# Redesigning a minibinder for a DUF6942 family protein, change by change

The target is a DUF6942 family protein from an uncultured *Shewanella* species, and the binder is a small 87-residue protein.

Target sequence: MNKANTLLGYKDAQYAFYLPNSPLLPQNWHHTQTDAIESIIQLNGNHWRKIFTIMAKITCQNHDWKTYRDQFLLKKNEQIHINADILSPTAQIHIISGQSAAEQLNLNLKGFQHINSQTPQKPLKVFQSQLLVPYLDYRQYPNVLIEDTRQYLNRLTLK

Starting binder sequence: MSPYGALLLLNKKARGEARQGGPLTPAQQAVFDRLVRAIRDGSVRSAEDAEVVVDEADEDELITQREYIILKDFLDRNREVIRRAAQ

Computed backbone of the complex, before any changes:
């Protein structure tokens, strides 16, 4: 039984998000269910709706993030790790959300660089395929920084 | 205080901020008007529901980051008035 580390989403996903806290899950919840995202939102409220919205804006390939959040998130491309102390062995891109998640991973910050942003005082920090991002909250993670994140990820994936 | 009285007070407080720091921007005013309509029609029933109105406007990029922060701070300062207006 994993007492401290929880995985939500596809086990072989390209994107791993590292979050400090778990949502409450409906009984028999599975990431492949048609209503997987909506059922978590109904149970947890606006806090998790916003987390999933930011995630979808980051990973959705087109402009229709609402459809992506509701129908595709966590099914194939994304996994969430809660209380992780090591990086996912299977994901190619690691998005570490907030100070607490970074501390749990004991990340070596040597080599991380700031990506310039015209607006935020705390720009995105990156090292290869590892991104230190703010907690997934609209006050800390404005739309312009989400766009900076998308642009960096496009360079990594050449998409 | 009645729900109607609380709604009038909320409108007065929004106008008060305009006097102190200048008018709400057109985008902020549109979001505030949407909030007032949602309170009147019962779709906003709590302070959290009011936050969703502003959060959705930010998600849809209808307001800037600064406009968003100002509106969220206004909601935070007036949580009780909003709760009463939404009853």
């Amino acid at each position: 039984m994993n007492k401290a580390n929880t995985l939500l989403g596809y086990k072989d996903a390209q994107y791993a998000f590292y979050l400090p806290n778990s949502p409450l899950l409906p009984q028999n919840w599975h990431h492949t269910q048609t209503d997987a995202i909506e059922s978590i939102i109904q149970l947890n409220g606006n806090h998790w709706r916003k987390i999933f919205t930011i995630m979808a804006k980051i990973t959705c390939q087109n402009h229709d993030w609402k459809t992506y959040r509701d129908q595709f998130l966590l099914k194939k491309n994304e996994q969430i790790h809660i209380n992780a102390d090591i990086l996912s062995p299977t994901a190619q891109i690691h998005i570490i959300s907030g100070q607490s998640a970074a501390e749990q991973l004991n990340l070596n910050l040597k080599g991380f660089q700031h990506i310039n942003s015209q607006t935020p005082q705390k720009p995105l920090k990156v090292f290869q395929s590892q991104l230190l991002v703010p907690y997934l909250d609209y006050r800390q993670y404005p739309n312009v920084l989400i766009e900076d994140t998308r642009q960096y990820l496009n360079r990594l994936t050449l998409k | 205080m009645s729900p109607y009285g609380a709604l009038l007070l909320l409108n007065k407080k929004a106008r008060g901020e305009a006097r102190q720091g200048g008018p709400l921007t057109p985008a902020q005013q549109a979001v505030f008007d949407r909030l007032v309509r949602a309170i009147r029609d019962g779709s906003v029933r709590s302070a959290e529901d009011a936050e969703v109105v502003v959060d959705e406007a930010d998600e849809d990029e209808l307001i800037t980051q600064r406009e968003y922060i100002i509106l969220k701070d206004f909601l935070d300062r007036n949580r009780e008035v909003i709760r009463r207006a939404a009853q």

Every structure, contact and verdict below is computed; no experiment stands behind any of them.

1. Is the E59->D candidate a stronger or weaker binder than the best design so far, which at this point is the starting design? E59 sits in the binder's third helix. It forms a salt bridge with the target's R49, hydrogen-bonds to Y138 and rests against T53, W65 and Y138, while its backbone hydrogen-bonds to K57.

Prediction: Weaker, by a large margin. The model doesn't settle on a trustworthy arrangement for this candidate, so its new contacts can't be read. Aspartate keeps the negative charge but is one carbon shorter, so the likely problem is reach. The starting design stays in place.

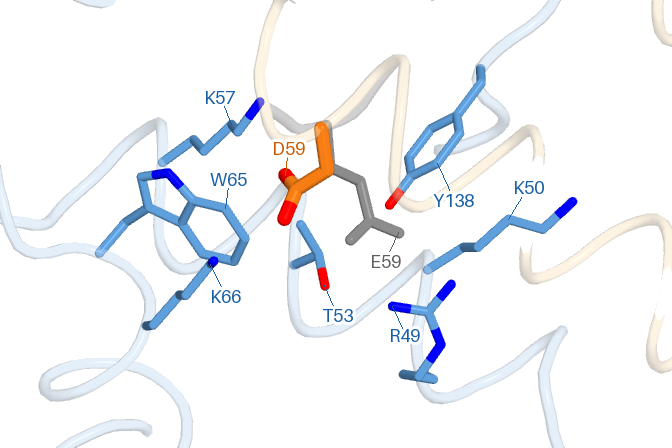
Close-up of E59->D laid onto the earlier design's pose, with the old side chain in gray, the new one in orange and target residues, including R49, K57, W65 and Y138, in blue. The close-ups each come from a single predicted structure, whose polar contacts are dashed; some don't hold up in repeat predictions, and the text doesn't count them.

2. Predict the outcome of E59->V together with Q65->F on complex formation with the target. E59 has the contacts just described. Q65, in the fourth helix, uses its side chain to hydrogen-bond to the backbone of the target's Y138 and R139, and it also touches P142.

Prediction: Complex formation is predicted to be strongly disfavoured. Again no reliable placement emerges, so the new contacts stay unknown. Both changes swap a polar side chain for a greasy one that can't form the old polar contacts, which probably hurts. The pair can't be split into separate effects, and neither change is kept.

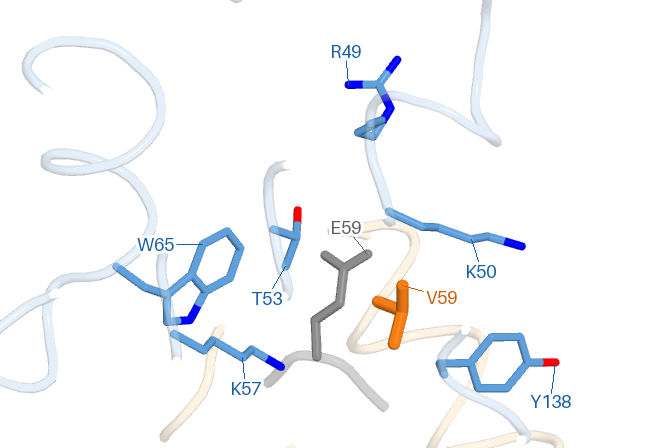
Close-up of E59->V beside the target's R49, T53, K57, W65 and Y138.

3. We are deciding which designs to keep, so should the Y68->E candidate bind the target worse than the best design so far? Y68 lies in the binder's fourth helix, where its ring rests against the target's Y138.

Prediction: Yes, far worse than the reference. The modelled complex is too uncertain to show what E68 touches. A plausible reason is that glutamate has no aromatic ring to set against Y138 and brings a charge in its place. Y68 stays.

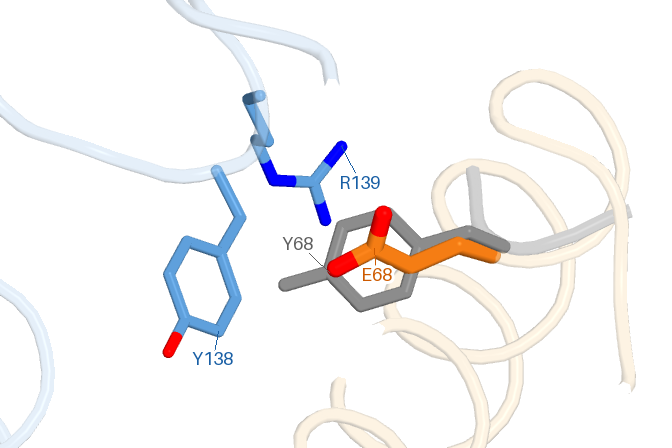
Close-up of Y68->E laid onto the earlier design's pose, with the target's Y138 and R139.

4. True or false: with E56->A, the binder no longer binds the target as well as the best design so far. E56 is in the third helix, close to E59, but it makes only slight contact with the target's R49.

Prediction: False; it is expected to bind about as well. A56 also makes just a slight contact with R49. The glutamate was probably contributing little here, despite having the right charge to attract an arginine. With no gain to carry forward, the starting design remains the reference.

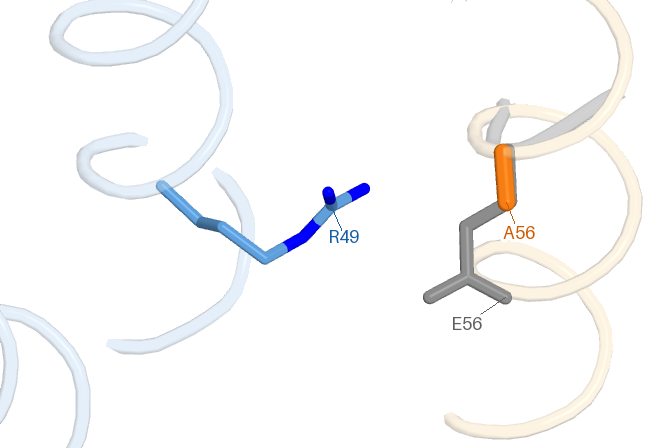
Close-up of E56->A near the target's R49.

5. Is the combination of E56->L and I69->E expected to increase the affinity of the binder for the target? E56 has its slight contact with R49. I69, in the fourth helix, has a similarly light one with the target's R139.

Prediction: No; a large decrease is expected. The model gives no dependable view of the new contacts, so they can't explain the drop. Charge alone would not have suggested it, since a glutamate near R139 sounds attractive on paper. The two changes arrive together, so neither can be blamed yet, and both are dropped.

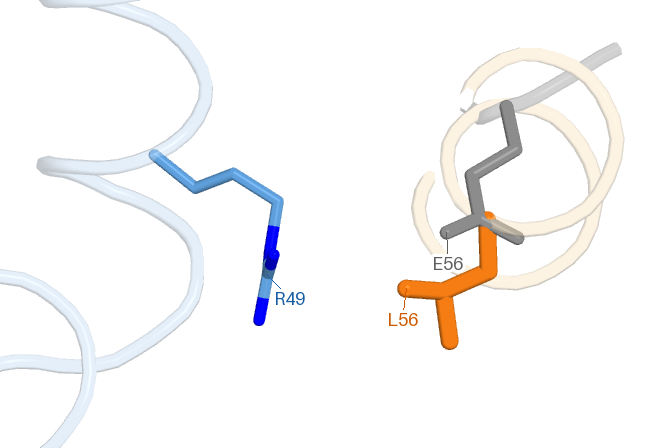
Close-up of E56->L near the target's R49.

6. Comment on whether K72->M favours or disfavours binding to the target. K72 is in the fourth helix, and its positive charge sits close to another positive charge, the target's K50.

Prediction: It favours binding. M72 has only a light contact with the target's R139, so the gain doesn't appear to come from a rich new set of contacts. More likely, removing the lysine relieves repulsion between like charges. K72->M is carried forward, and the best design so far is now the starting design with M72.

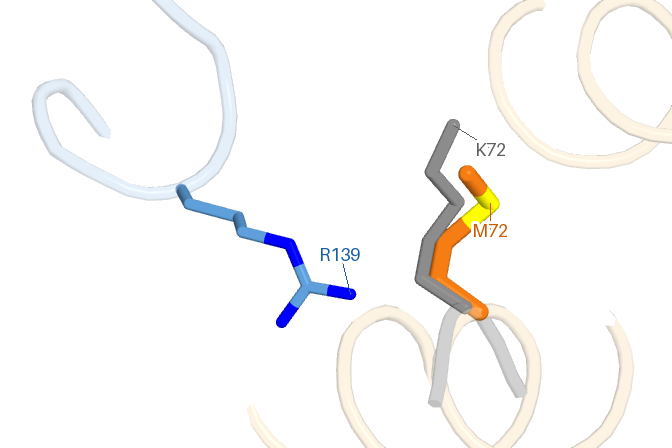
Close-up of K72->M near the target's R139.

7. Is the candidate with N11->R and D58->S a stronger or weaker binder than the best design so far? N11, in the first helix, has no steady contact with the target. D58, in the third helix, hydrogen-bonds to the target's N143 through its backbone.

Prediction: Stronger. Yet the contacts hardly change: R11 still has no steady partner on the target, and S58 keeps the backbone hydrogen bond to N143. The contacts therefore don't explain the improvement, and the two changes can't be credited separately. Both are carried forward, so the reference now has R11, S58 and M72.

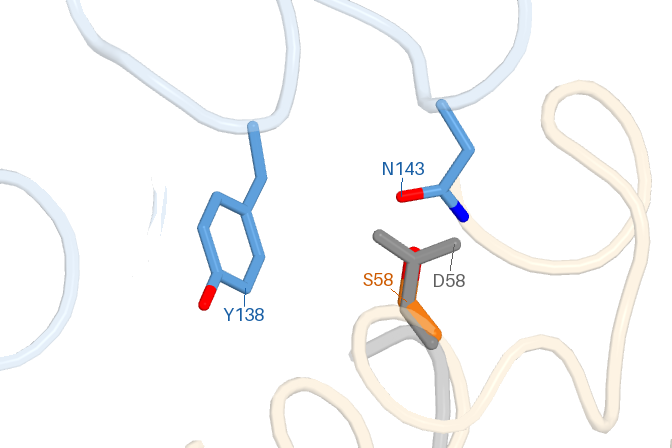
Close-up of D58->S beside the target's Y138 and N143.

8. Predict the outcome of E61->R on complex formation with the target. E61 is in the loop after the third helix, where it grazes the target's N143.

Prediction: Complex formation is predicted to be disfavoured. R61 actually makes a fuller contact with N143 than the glutamate did, so the contacts don't explain the loss. The change does reverse the charge at this spot, but nothing modelled shows which target residue would object. E61 is retained.

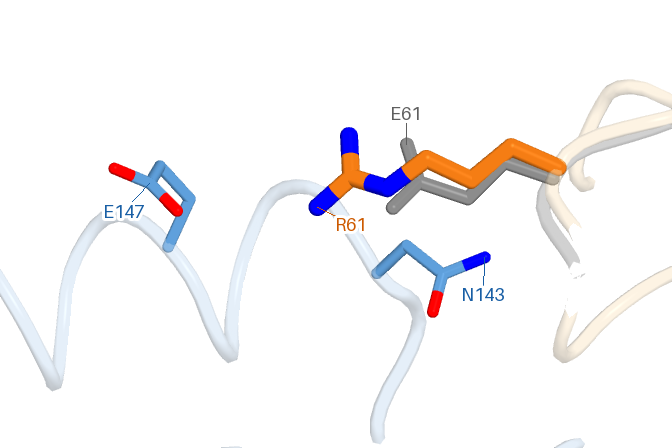
Close-up of E61->R beside the target's N143 and E147.

9. We are still deciding what to keep, so should the E59->I candidate bind the target worse than the best design so far? E59 still has its salt bridge with R49, its hydrogen bond to Y138, its contacts with T53, W65 and Y138, and its backbone hydrogen bond to K57.

Prediction: Yes, far worse than the reference. I59 still touches T53, W65 and Y138, and the backbone hydrogen bond to K57 survives. What goes is the salt bridge with R49 and the hydrogen bond to Y138. The binder's D55 also loses its contact and salt bridge with the target's K50. Isoleucine can fill space but has no charge to offer R49, which is the likely weakness. E59 stays.

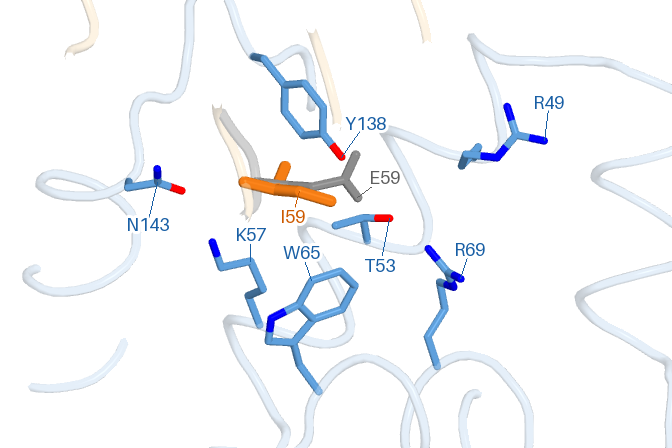
Close-up of E59->I among the target's R49, T53, K57, W65 and Y138.

10. True or false: with E56->Q and E59->W, the binder no longer binds the target as well as the best design so far. E56 only brushes R49, while E59 holds the salt bridge and the surrounding contacts described above.

Prediction: True, it is expected to bind far less well. The whole binder shifts on the target. W59 now lies against K57, H63, N143, I146 and E147, and Q56 has no steady contact. D55 loses its salt bridge with K50 and its contact with Y138. Tryptophan is bulky and uncharged, so it probably can't take over glutamate's role, although the two changes were not tested apart. Neither is kept.

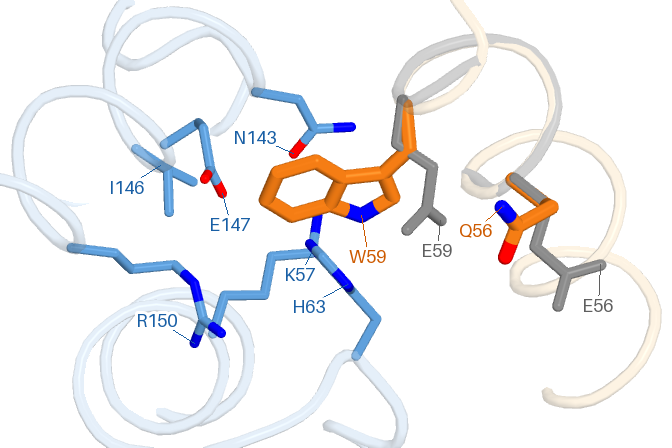
Close-up of E59->W and E56->Q, with the old binder laid onto the new pose, near the target's K57, H63, N143, I146 and E147.

11. Is the pairing of E56->L with D73->E expected to increase the affinity of the binder for the target? E56 has its slight contact with R49. D73, in the fourth helix, forms a salt bridge with the target's R139.

Prediction: No; no change is expected. L56 touches R49 as lightly as before, while E73 loses the salt bridge and finds no steady partner. The binder's D76 also pairs with R139, which may cushion the loss. Because E56->L is tolerated here, suspicion for the poor result in trial 5 moves towards I69->E, though the rest of the design differs. The reference is unchanged.

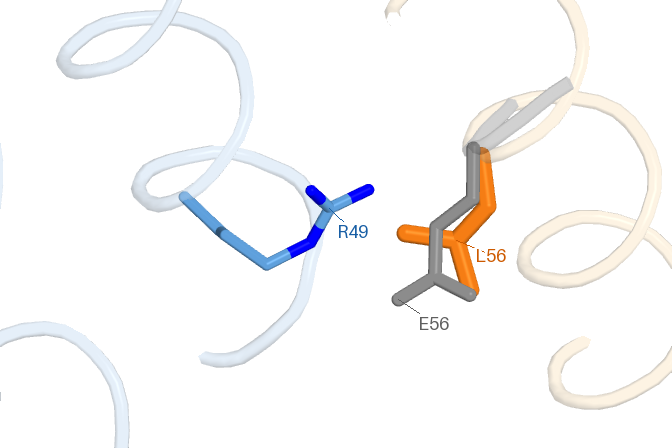
Close-up of E56->L near the target's R49.

12. Comment on whether E59->R with Y68->Q favours or disfavours binding to the target. E59 forms the salt bridge with R49, and Y68 rests its ring against Y138.

Prediction: It strongly disfavours binding. No believable arrangement comes out of the model, so the new contacts are unknown. Arginine would put a positive charge where the target already presents R49, and glutamine lacks tyrosine's ring. Either change could plausibly do harm, and this candidate can't say how much each contributes. Both are set aside.

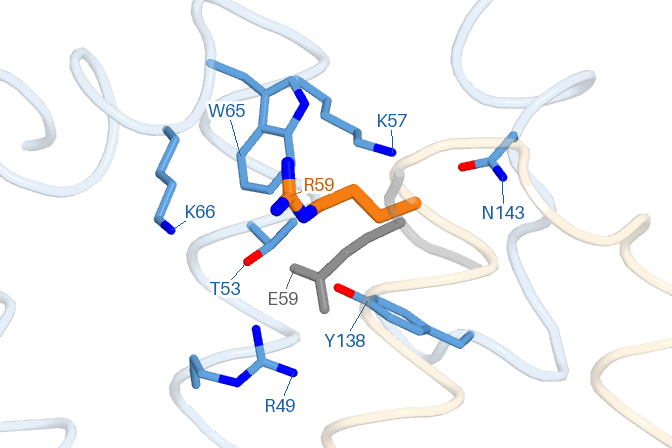
Close-up of E59->R laid onto the earlier design's pose, near the target's R49, K57, W65 and Y138.

13. Is the candidate with V52->A and E59->N a stronger or weaker binder than the best design so far? V52, in the third helix, rests against the target's N46. E59 has its usual contacts with R49, T53, K57, W65 and Y138.

Prediction: Weaker, by a large margin. N59 hydrogen-bonds to K57 and Y138 and touches W65 and Y138, but the salt bridge with R49 is gone. A52 only skims N46, although the binder's E48 now reaches that residue. D55 again loses its salt bridge with K50. Asparagine is polar but neutral, so the missing charge is a likely factor, with V52->A possibly adding to it. The reference stands.

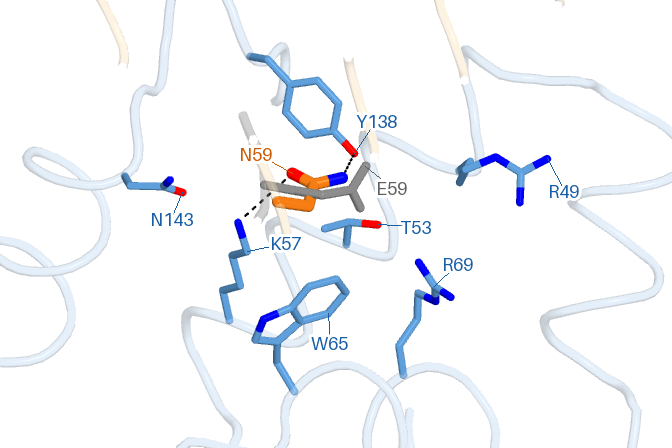
Close-up of E59->N among the target's R49, K57, W65 and Y138.

14. Predict the outcome of S58->K on complex formation with the target. S58, which replaced the original aspartate, contacts the target through its backbone hydrogen bond to N143.

Prediction: Predicted to leave complex formation unaffected. K58 keeps that backbone hydrogen bond, and its side chain adds hydrogen bonds to the backbone of Y138 and Y141 as well as contact with Y138 and N143. The extra contacts bring no predicted gain, perhaps because holding a long, flexible side chain in place has its own cost. S58 is kept.

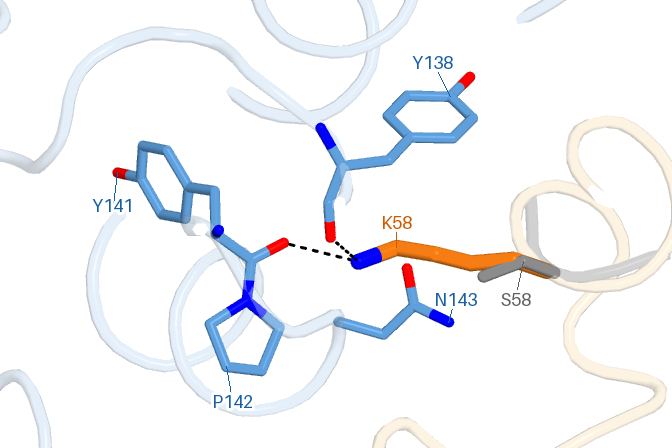
Close-up of S58->K reaching the target's Y138, Y141 and N143.

15. We need to choose again, so should the candidate with S58->A and M72->I bind the target worse than the best design so far? S58 has the backbone hydrogen bond to N143, and M72 lightly touches R139.

Prediction: Yes, worse than the reference. Both positions keep the contacts they had, and E48 even gains contact with N46 and a hydrogen bond to its backbone. Nothing in the contacts accounts for the loss, and the pair can't be untangled. S58 and M72 remain.

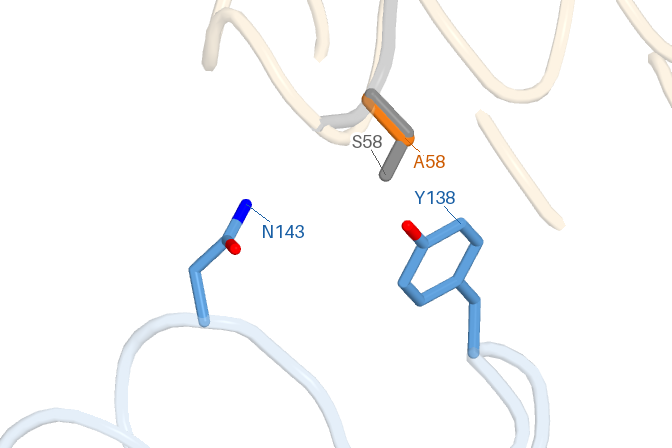
Close-up of S58->A beside the target's Y138 and N143.

16. True or false: with Y68->N, the binder no longer binds the target as well as the best design so far. Y68 still rests its ring against the target's Y138.

Prediction: True, it is expected to bind far less well. N68 has only faint contact with Y138 and R139. S58 now touches Y138 and Q65 touches R139, but Q65 loses its hydrogen bond to the backbone of Y138, and D76 loses its salt bridge with R139. Asparagine is small and has no ring, so it probably can't fill tyrosine's place. Y68 stays.

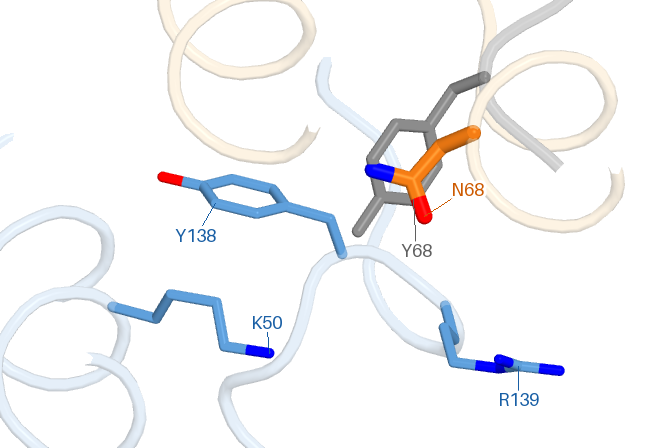
Close-up of Y68->N near the target's K50, Y138 and R139.

17. Is P26->D expected to increase the affinity of the binder for the target? P26 is in the second helix and has no steady contact with the target.

Prediction: No; no change is expected. D26 has no steady contact either, which fits a position away from the interface. The change is not adopted.

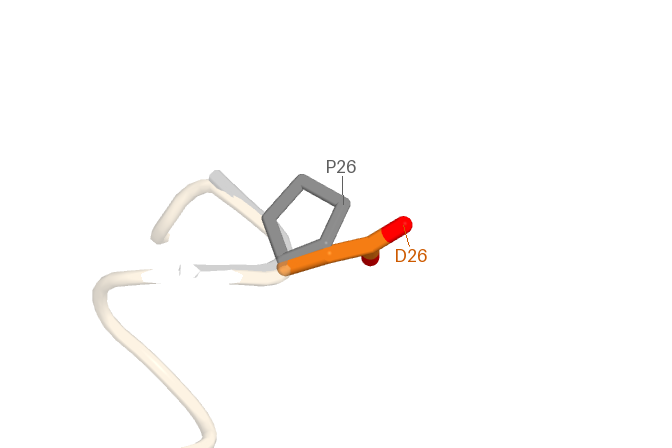
Close-up of P26->D, where no target residue is close enough to be drawn.

The overall best design is therefore the starting binder with N11->R, D58->S and K72->M, and it is predicted to bind better than the start.

Final binder sequence: MSPYGALLLLRKKARGEARQGGPLTPAQQAVFDRLVRAIRDGSVRSAEDAEVVVDEASEDELITQREYIILMDFLDRNREVIRRAAQ

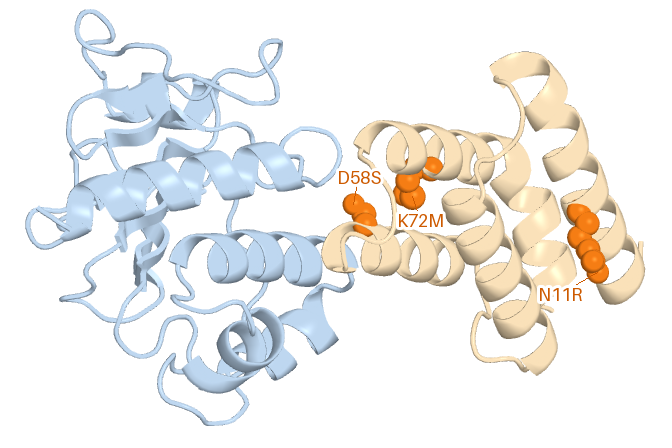
The whole final complex, with the target in pale blue, the binder in pale orange and the side chains that differ from the start as orange spheres.

## What this target wants from a binder

The predictions favor a binder whose third and fourth helices meet a target surface rich in positive charge. Position 59 is the most demanding. It wants glutamate, with both its negative charge and its length, to pair with R49 and sit among T53, W65 and Y138. Every replacement tried there is predicted to be far worse, including aspartate and isoleucine on their own. Nearby, D55 pairs with K50, and that link disappears in several of the failed E59 candidates, so it looks worth protecting, though D55 itself was never changed.

Position 68 wants tyrosine's ring against Y138. Glutamate and asparagine each fail there alone; other aromatic residues remain untested. Q65 suits the exposed backbone of Y138 and R139, but its only replacement came alongside a change at E59. D73 and D76 offer acids to R139, and the design appears to tolerate losing the D73 link.

At position 72, the predictions favor avoiding a positive charge near K50, and methionine serves well. Isoleucine is unresolved, since it was tried only with S58->A. Position 58 accepts serine or lysine, and its backbone bond to N143 persists through every change tried. Arginine at position 61 is best avoided, even though it gains contact, and glutamate at 69 is suspect but unproven. Positions 56 and 26 look permissive, which makes them poor places to seek large gains.

The broader lesson is that more contact doesn't guarantee a better prediction. Matching charge, length and shape at the few demanding positions matters more.